# Mutations at the interface of a minibinder and an HPt domain

A phenylalanine lay beside a proline on the helical surface of the target, an HPt domain-containing protein from Flavobacteriaceae, forming a nonpolar patch in a site rich in glutamine. A 67-residue minibinder was varied against this surface. All structures and outcomes below were computed by structure prediction, and real binding may differ.

Target sequence: MHWNTKIINPKELINISRGDDKIIYKYLLQFQELIPQRINSLKEYLKAKDRKQVRQLLHQMSPQIQFFGIEDLVKPIQQLELDYATMPIEELNKLVEIVIIKLNLAINDVNLVIKENF

Starting binder sequence: DREIIEILMAIVDPIMDAVNPIVKFLKKRLENGDPDSEQGKIDEAFKQAFSQLKFELWQIYEYLDSL

This is the structural model for those sequences.
Amino acid sequence: MHWNTKIINPKELINISRGDDKIIYKYLLQFQELIPQRINSLKEYLKAKDRKQVRQLLHQMSPQIQFFGIEDLVKPIQQLELDYATMPIEELNKLVEIVIIKLNLAINDVNLVIKENF
Amino acid sequence: DREIIEILMAIVDPIMDAVNPIVKFLKKRLENGDPDSEQGKIDEAFKQAFSQLKFELWQIYEYLDSL
């Protein structure tokens, strides 16, 4: 299986699935189900200025982001988890916006992988 | 019962957090070592096992959250 993806790195996902296409497909579908609704929740928590819920949701998403090898999100999420309570709101908005943009790109990568391989 | 589900999620989350530094430590050892050495092969096997453990704990957490 060859992944023509822009930001997703399949290495960890393939290792965990032991190259089983049925298992890989299950986790691609899980990404398609969870990530769009979590983007919407991030937007709502950010609009409400609910720093704690933003942090909690990113913490929950972090293992999935790492398994899909989205390296551009590792440092922004780590910074937000550390500093969410004290970070200026403008900086928080900027980091969450970057996360949402990258997650939407990752959704496109997942959709492409499914279309071309399943 | 929601209270039981939330207790289980509160147990699983810190276990996942405890696995993170183990994986990070093993990744650092692999970067600094010879991957073809006996120690490098052992470190890779442990990194794979703890990465798999983290993934399965996350799947349990997500299942509980979906209830």

Each round mutated the baseline, meaning the best design up to that point, and was compared with it. Target residues are marked as such, and all others belong to the binder.

In the starting model, helix 2 supplied most of the interface. K47 paired with target E12, while K54, F55 and W58 covered a stretch including target I16, Y27, P63 and F67. Further along, Q59, Y61, E62 and D65 met a polar region formed by target Q30, R38 and Q60. From helix 1, D13 hydrogen-bonded to target H59.

## The C-terminal end of helix 2

Round 1 changed Q to S at position 59 and E to W at position 62, and was predicted to weaken binding greatly. In the baseline, Q59 hydrogen-bonded to target Q30, and E62 formed a salt bridge with target R38 and a hydrogen bond with target Q60. Serine shortened the first side chain, and tryptophan replaced the charge of the second with a bulky ring. The variant could not be placed reliably on the target, and either mutation could have been responsible.

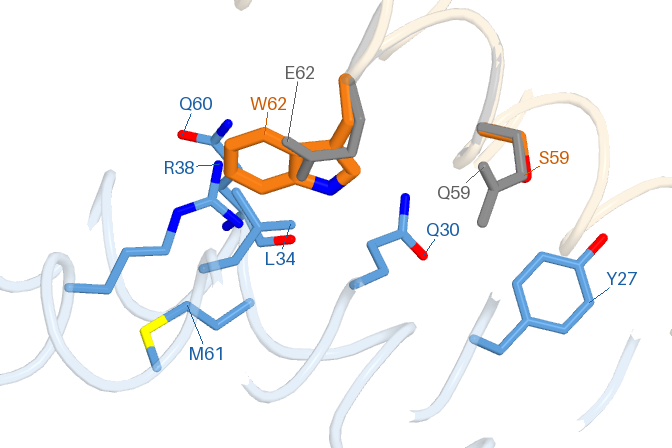
E to W at position 62 and Q to S at position 59 are laid onto the earlier design's pose near target Q30, R38 and Q60, with old side chains gray, new ones orange and target residues blue. Each close-up shows one of several predicted models, with close polar atoms joined by dashes; some don't hold up in repeat predictions, and the text doesn't count them.

In round 2, Y to Q at position 61 was inferior by the score. The tyrosine had rested against target Q60, whereas glutamine found no lasting partner. The hydrogen bonds from D13 to target H59 and from E62 to target Q60 also disappeared, as did the packing of K54 against target P63. The broad ring may therefore have helped to seat the binder for its other contacts.

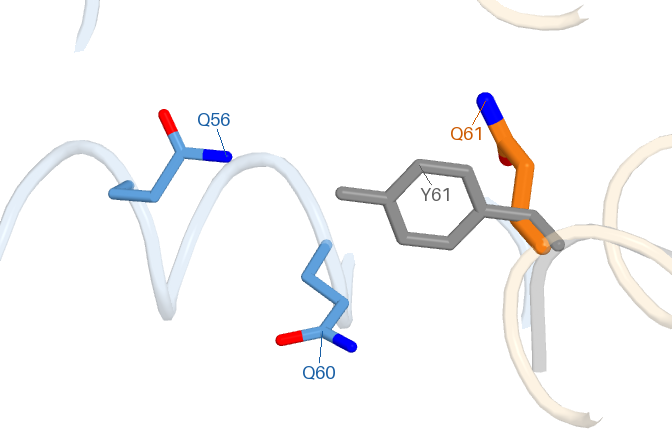
Y to Q at position 61 is shown with target Q56 and Q60.

Round 3 combined Y to S at position 61, E to N at position 62 and D to Y at position 65, and the modelled interface deteriorated sharply. The original residues had all touched target Q60, and the acidic ones had paired with target R38. No dependable bound arrangement emerged. Removing the negative charge facing the arginine was a plausible cause, though it could not be separated from the loss of the ring at position 61.

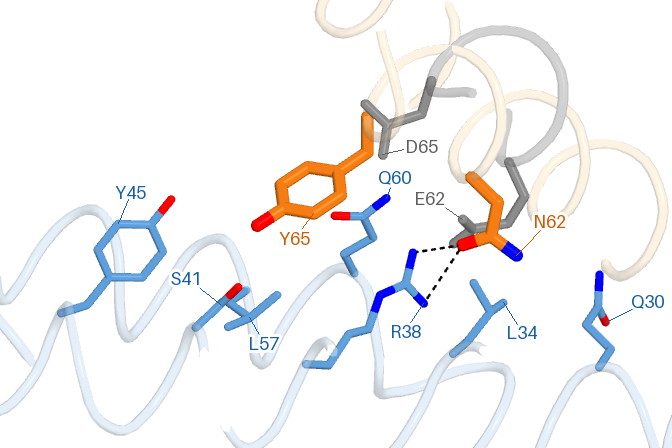
D to Y at position 65 and E to N at position 62 are shown near target L34, R38 and Q60.

Round 4 made a single mutation, E to D at position 62, which was expected to hurt binding severely. Aspartate kept the charge that had faced target R38 and Q60 but was shorter by a methylene group, and the binder's placement became uncertain. Charge alone was evidently insufficient in the model: the carboxylate probably needed the reach of glutamate to engage these partners together.

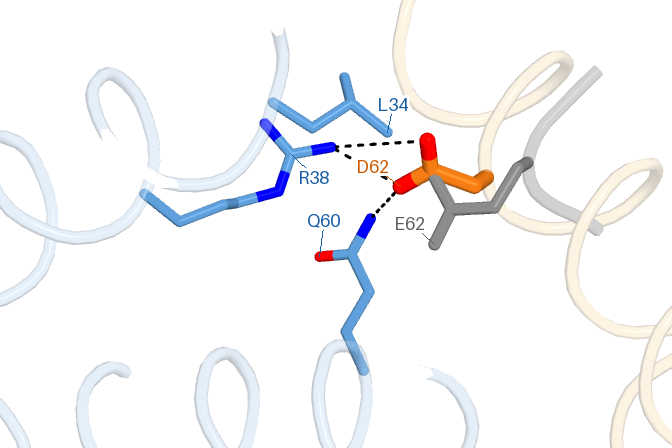
E to D at position 62 is shown with target L34, R38 and Q60.

In round 5, D to Y at position 17, Y to Q at position 61 and E to D at position 62 were together far inferior by the score. D17, on helix 1, had only grazed target H59, and the new complex was too uncertain for its contacts to be read. The helix 2 mutations had each been unfavorable alone, so the result showed only that Y17 did not rescue them.

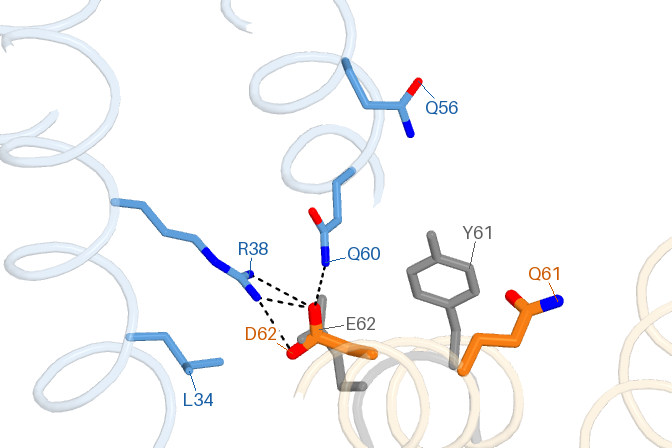
E to D at position 62 and Y to Q at position 61 are shown with target L34, R38, Q56 and Q60.

Round 6 introduced D to Q at position 13, W to N at position 58 and E to Y at position 62, a set predicted to impair binding heavily. W58 had lain against target Q30, P63 and Q64 and hydrogen-bonded to the backbone of target Q60, a span that asparagine was unlikely to cover. The acidic groups facing target H59 and R38 were removed as well. No trustworthy placement resulted, the damage could not be apportioned, and the starting design remained the baseline.

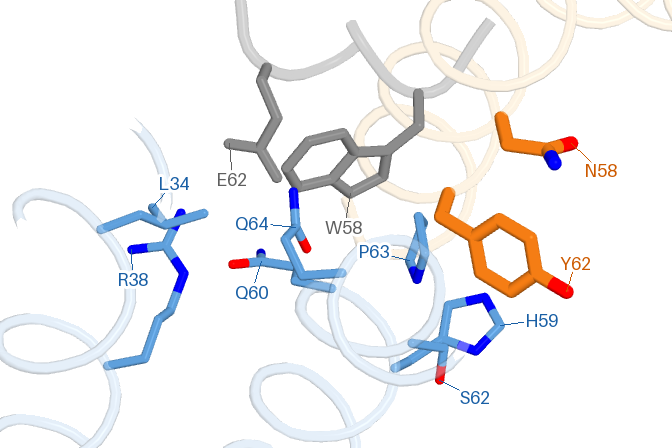
W to N at position 58 and E to Y at position 62 are shown near target R38, Q60, P63 and Q64.

## The edges near target N15, I16 and Q30

With V to I at position 23 and Q to N at position 48, round 7 was superior by the score, and both mutations were carried forward. Position 23, on helix 1, had no persistent contact with the target before or after, and position 48, on helix 2, only brushed target N15 in either form. The contacts did not explain the gain.

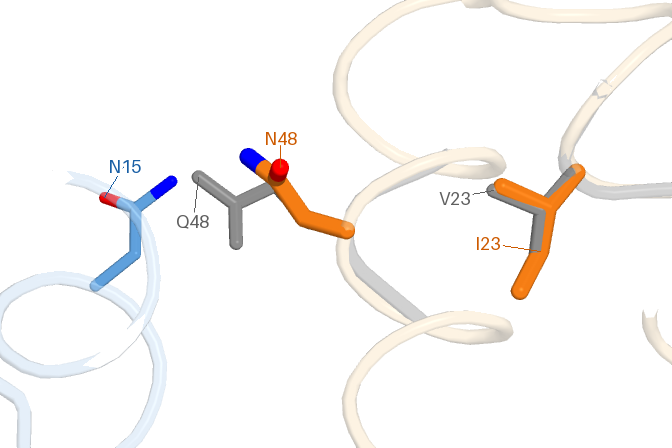
Q to N at position 48 and V to I at position 23 are shown with target N15.

Round 8 paired S to V at position 51 with Q to M at position 59, both on helix 2, and was predicted to weaken binding. S51 had lightly touched target E12 and F67, whereas valine settled against target I16. Methionine gave up the hydrogen bond to target Q30 and merely skimmed target Y27. W58 gained contact with target F67, but both W58 and E62 lost their hydrogen bonds to target Q60. The added nonpolar contact apparently failed to repay the polar losses.

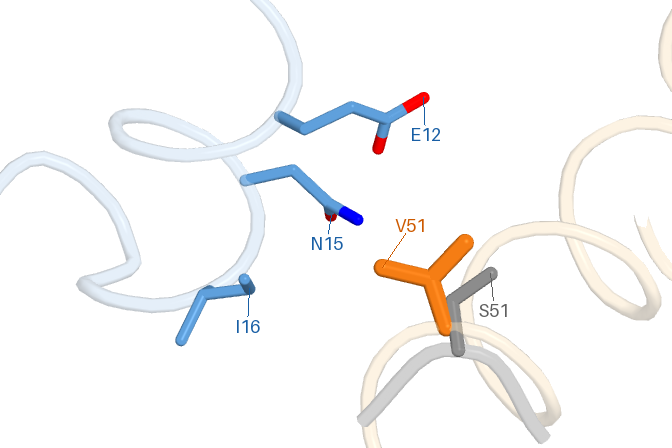
S to V at position 51 is shown with target E12, N15 and I16.

In round 9, Q to M at position 52 and E to R at position 62 made the modelled interface deteriorate markedly. Position 52, on helix 2, exchanged a glancing contact with target R18 for packing against target I16. R62 lay along target Q30 and L34 without the glutamate's links to target R38 and Q60, and D65 also lost its hydrogen bond to target Q60. Placing a positive charge near the target's arginine was the likelier cause, although it was not tested alone.

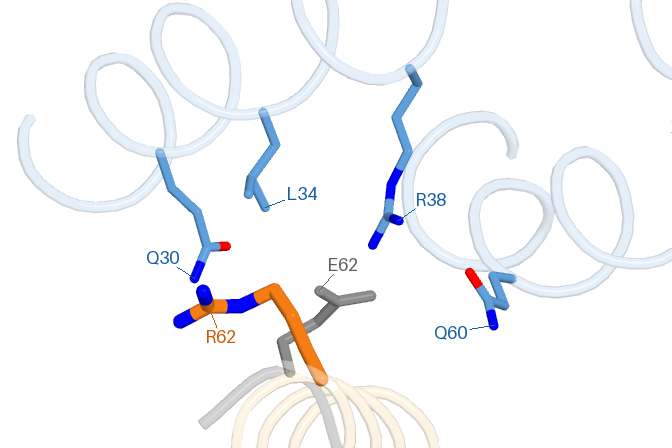
E to R at position 62 is shown with target Q30, L34, R38 and Q60.

Round 10, Q to I at position 52, left the score essentially unchanged and was not retained. Isoleucine packed against target I16, where glutamine had only just reached target R18. The position thus accepted a nonpolar side chain, but the extra contact brought no evident benefit.

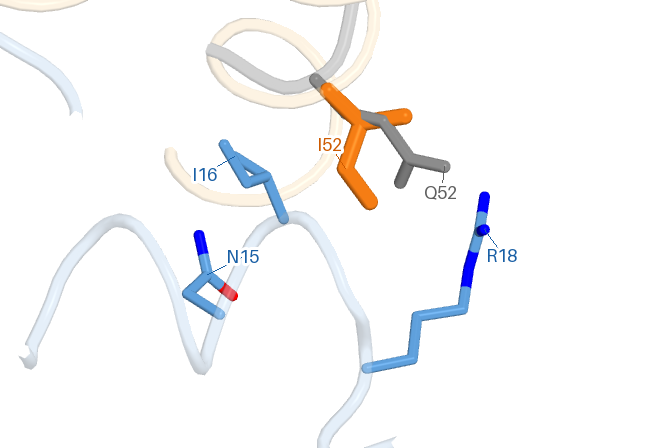
Q to I at position 52 is shown with target N15, I16 and R18.

## The central patch around target P63 and F67

In round 11, K to L at position 54 was predicted to strengthen binding and entered the baseline. The lysine, on helix 2, had lain across target P63 and F67 and hydrogen-bonded to target Q66. Leucine kept only the packing against target F67, while D17 gained a hydrogen bond to target H59 and W58 reached target L34. A leucine probably suited this nonpolar patch because it covered the phenyl ring without drawing a charged group away from water.

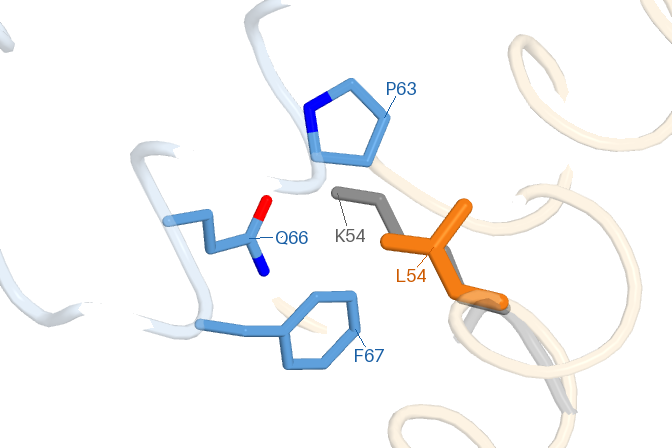
K to L at position 54 is shown with target P63, Q66 and F67.

Round 12 changed D to S at position 13, Q to L at position 52 and F to M at position 55, and the modelled interface improved. All three mutations were kept. Serine lost the hydrogen bond to target H59, position 52 stayed in marginal contact with target I16, and methionine met target I16, Y27 and F67 as phenylalanine had. Elsewhere, L54 gained packing against target P63, and N48 lost a hydrogen bond that it had by then formed with target N15. The flexible methionine may have let the helix settle more comfortably, but no mutation could be credited individually.

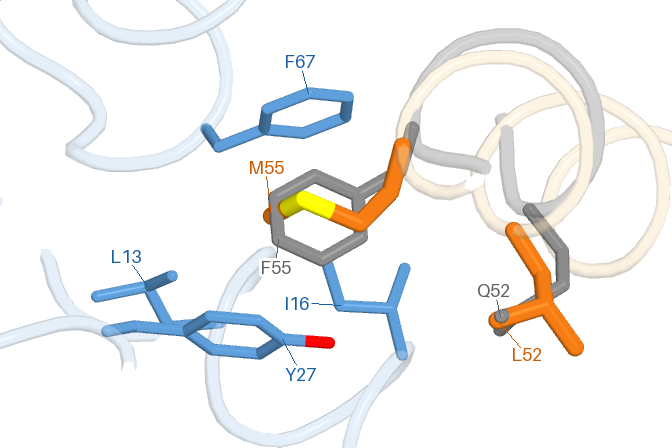
F to M at position 55 and Q to L at position 52 are shown with target L13, I16, Y27 and F67.

In round 13, Q to S at position 59 alone was far inferior by the score. Serine still hydrogen-bonded to target Q30, but L54 parted from target F67, M55 from target I16, and E62 lost its hydrogen bond to target Q60. Instead, E44 bonded to target N15, and N48 and S51 leaned on target I16. This pattern suggested that the shorter side chain kept its partner only through a shift of helix 2 that spoiled more valuable contacts.

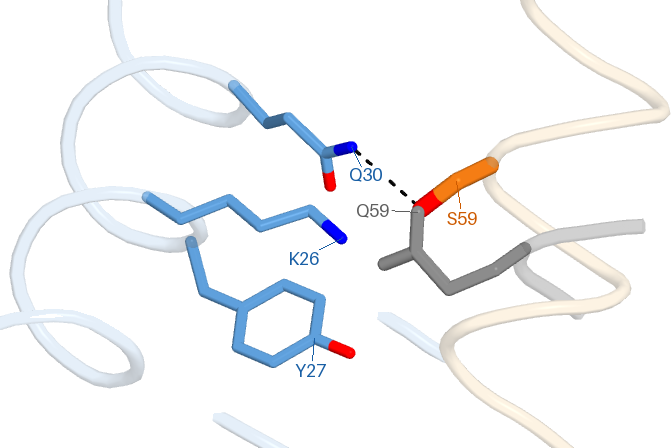
Q to S at position 59 is shown with target K26, Y27 and Q30.

Round 14 combined M to Q at position 16, I to R at position 42 and W to F at position 58, and was expected to hurt binding. Q16, on helix 1, came lightly against target P63, while position 42, on helix 2, had no stable target contact in either form. Phenylalanine retained target P63 and Q64 but lost target Q30 and L34, and it lacked the indole NH that had bonded to the backbone of target Q60. S51 and E62 gained packing against target F67 and L34, respectively, and N20 lost a hydrogen bond to target Q66.

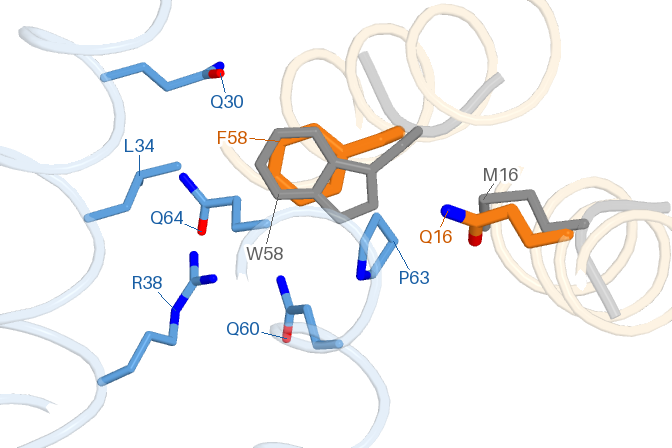
W to F at position 58 and M to Q at position 16 are shown near target Q30, L34, Q60 and P63.

Round 15 applied just M to Q at position 16 and W to F at position 58, and was likewise predicted to impair binding. The same contacts were gained and lost as in round 14, so the arginine at position 42 was not needed for the decline.

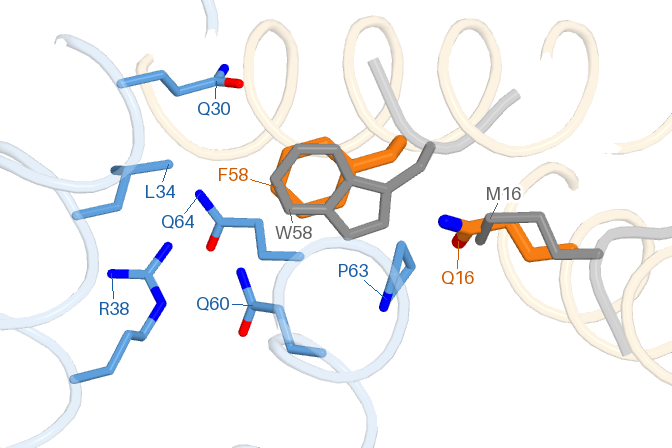
W to F at position 58 and M to Q at position 16 are shown near target Q60, P63 and Q64.

In round 16, M to Q at position 16 by itself was inferior by the score. Methionine had made no consistent contact with the target, and glutamine only grazed target P63, which offered little explanation. M16 may have supported packing within the binder. Because this mutation was unfavorable alone, rounds 14 and 15 did not establish a separate cost for phenylalanine at position 58.

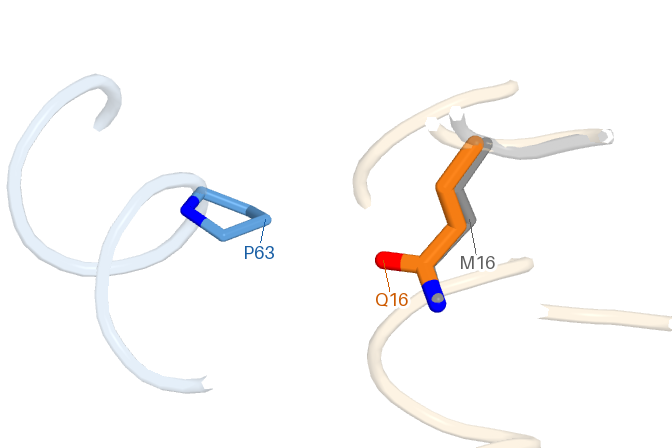
M to Q at position 16 is shown with target P63.

## The whole interface

The best design was the baseline from round 12, which carried S13, I23, N48, L52, L54 and M55. It was far superior to the start by the score, and its interface was predicted with confidence.

Final binder sequence: DREIIEILMAIVSPIMDAVNPIIKFLKKRLENGDPDSEQGKIDEAFKNAFSLLLMELWQIYEYLDSL

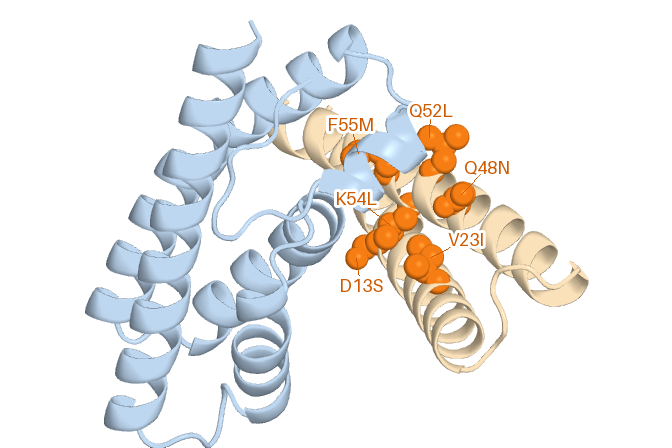
The final complex is shown with the target pale blue, the binder pale orange and the side chains that differ from the start as orange spheres.

The predictions favored a helix with a nonpolar center and polar side chains of suitable length beside it. At the center, they preferred leucine to lysine at position 54, against target P63 and F67, and accommodated methionine at position 55, against target I16, Y27 and F67. W58 combined broad packing with a bond to the backbone of target Q60, although its contribution was never isolated.

The clearest polar preferences were glutamine at position 59 for target Q30 and glutamate at position 62 for target R38 and Q60, with tyrosine at position 61 lying against target Q60. At the margins, D17, N20, K47 and D65 met target H59, Q66, E12 and Q60, respectively, but none was varied alone.

The predictions argued against shortening position 59 or 62, even with hydrogen bonding or charge preserved, and against glutamine at position 16 or 61. Extra nonpolar contact with target I16 brought no evident advantage, and every variant that replaced E62 was expected to bind much more weakly.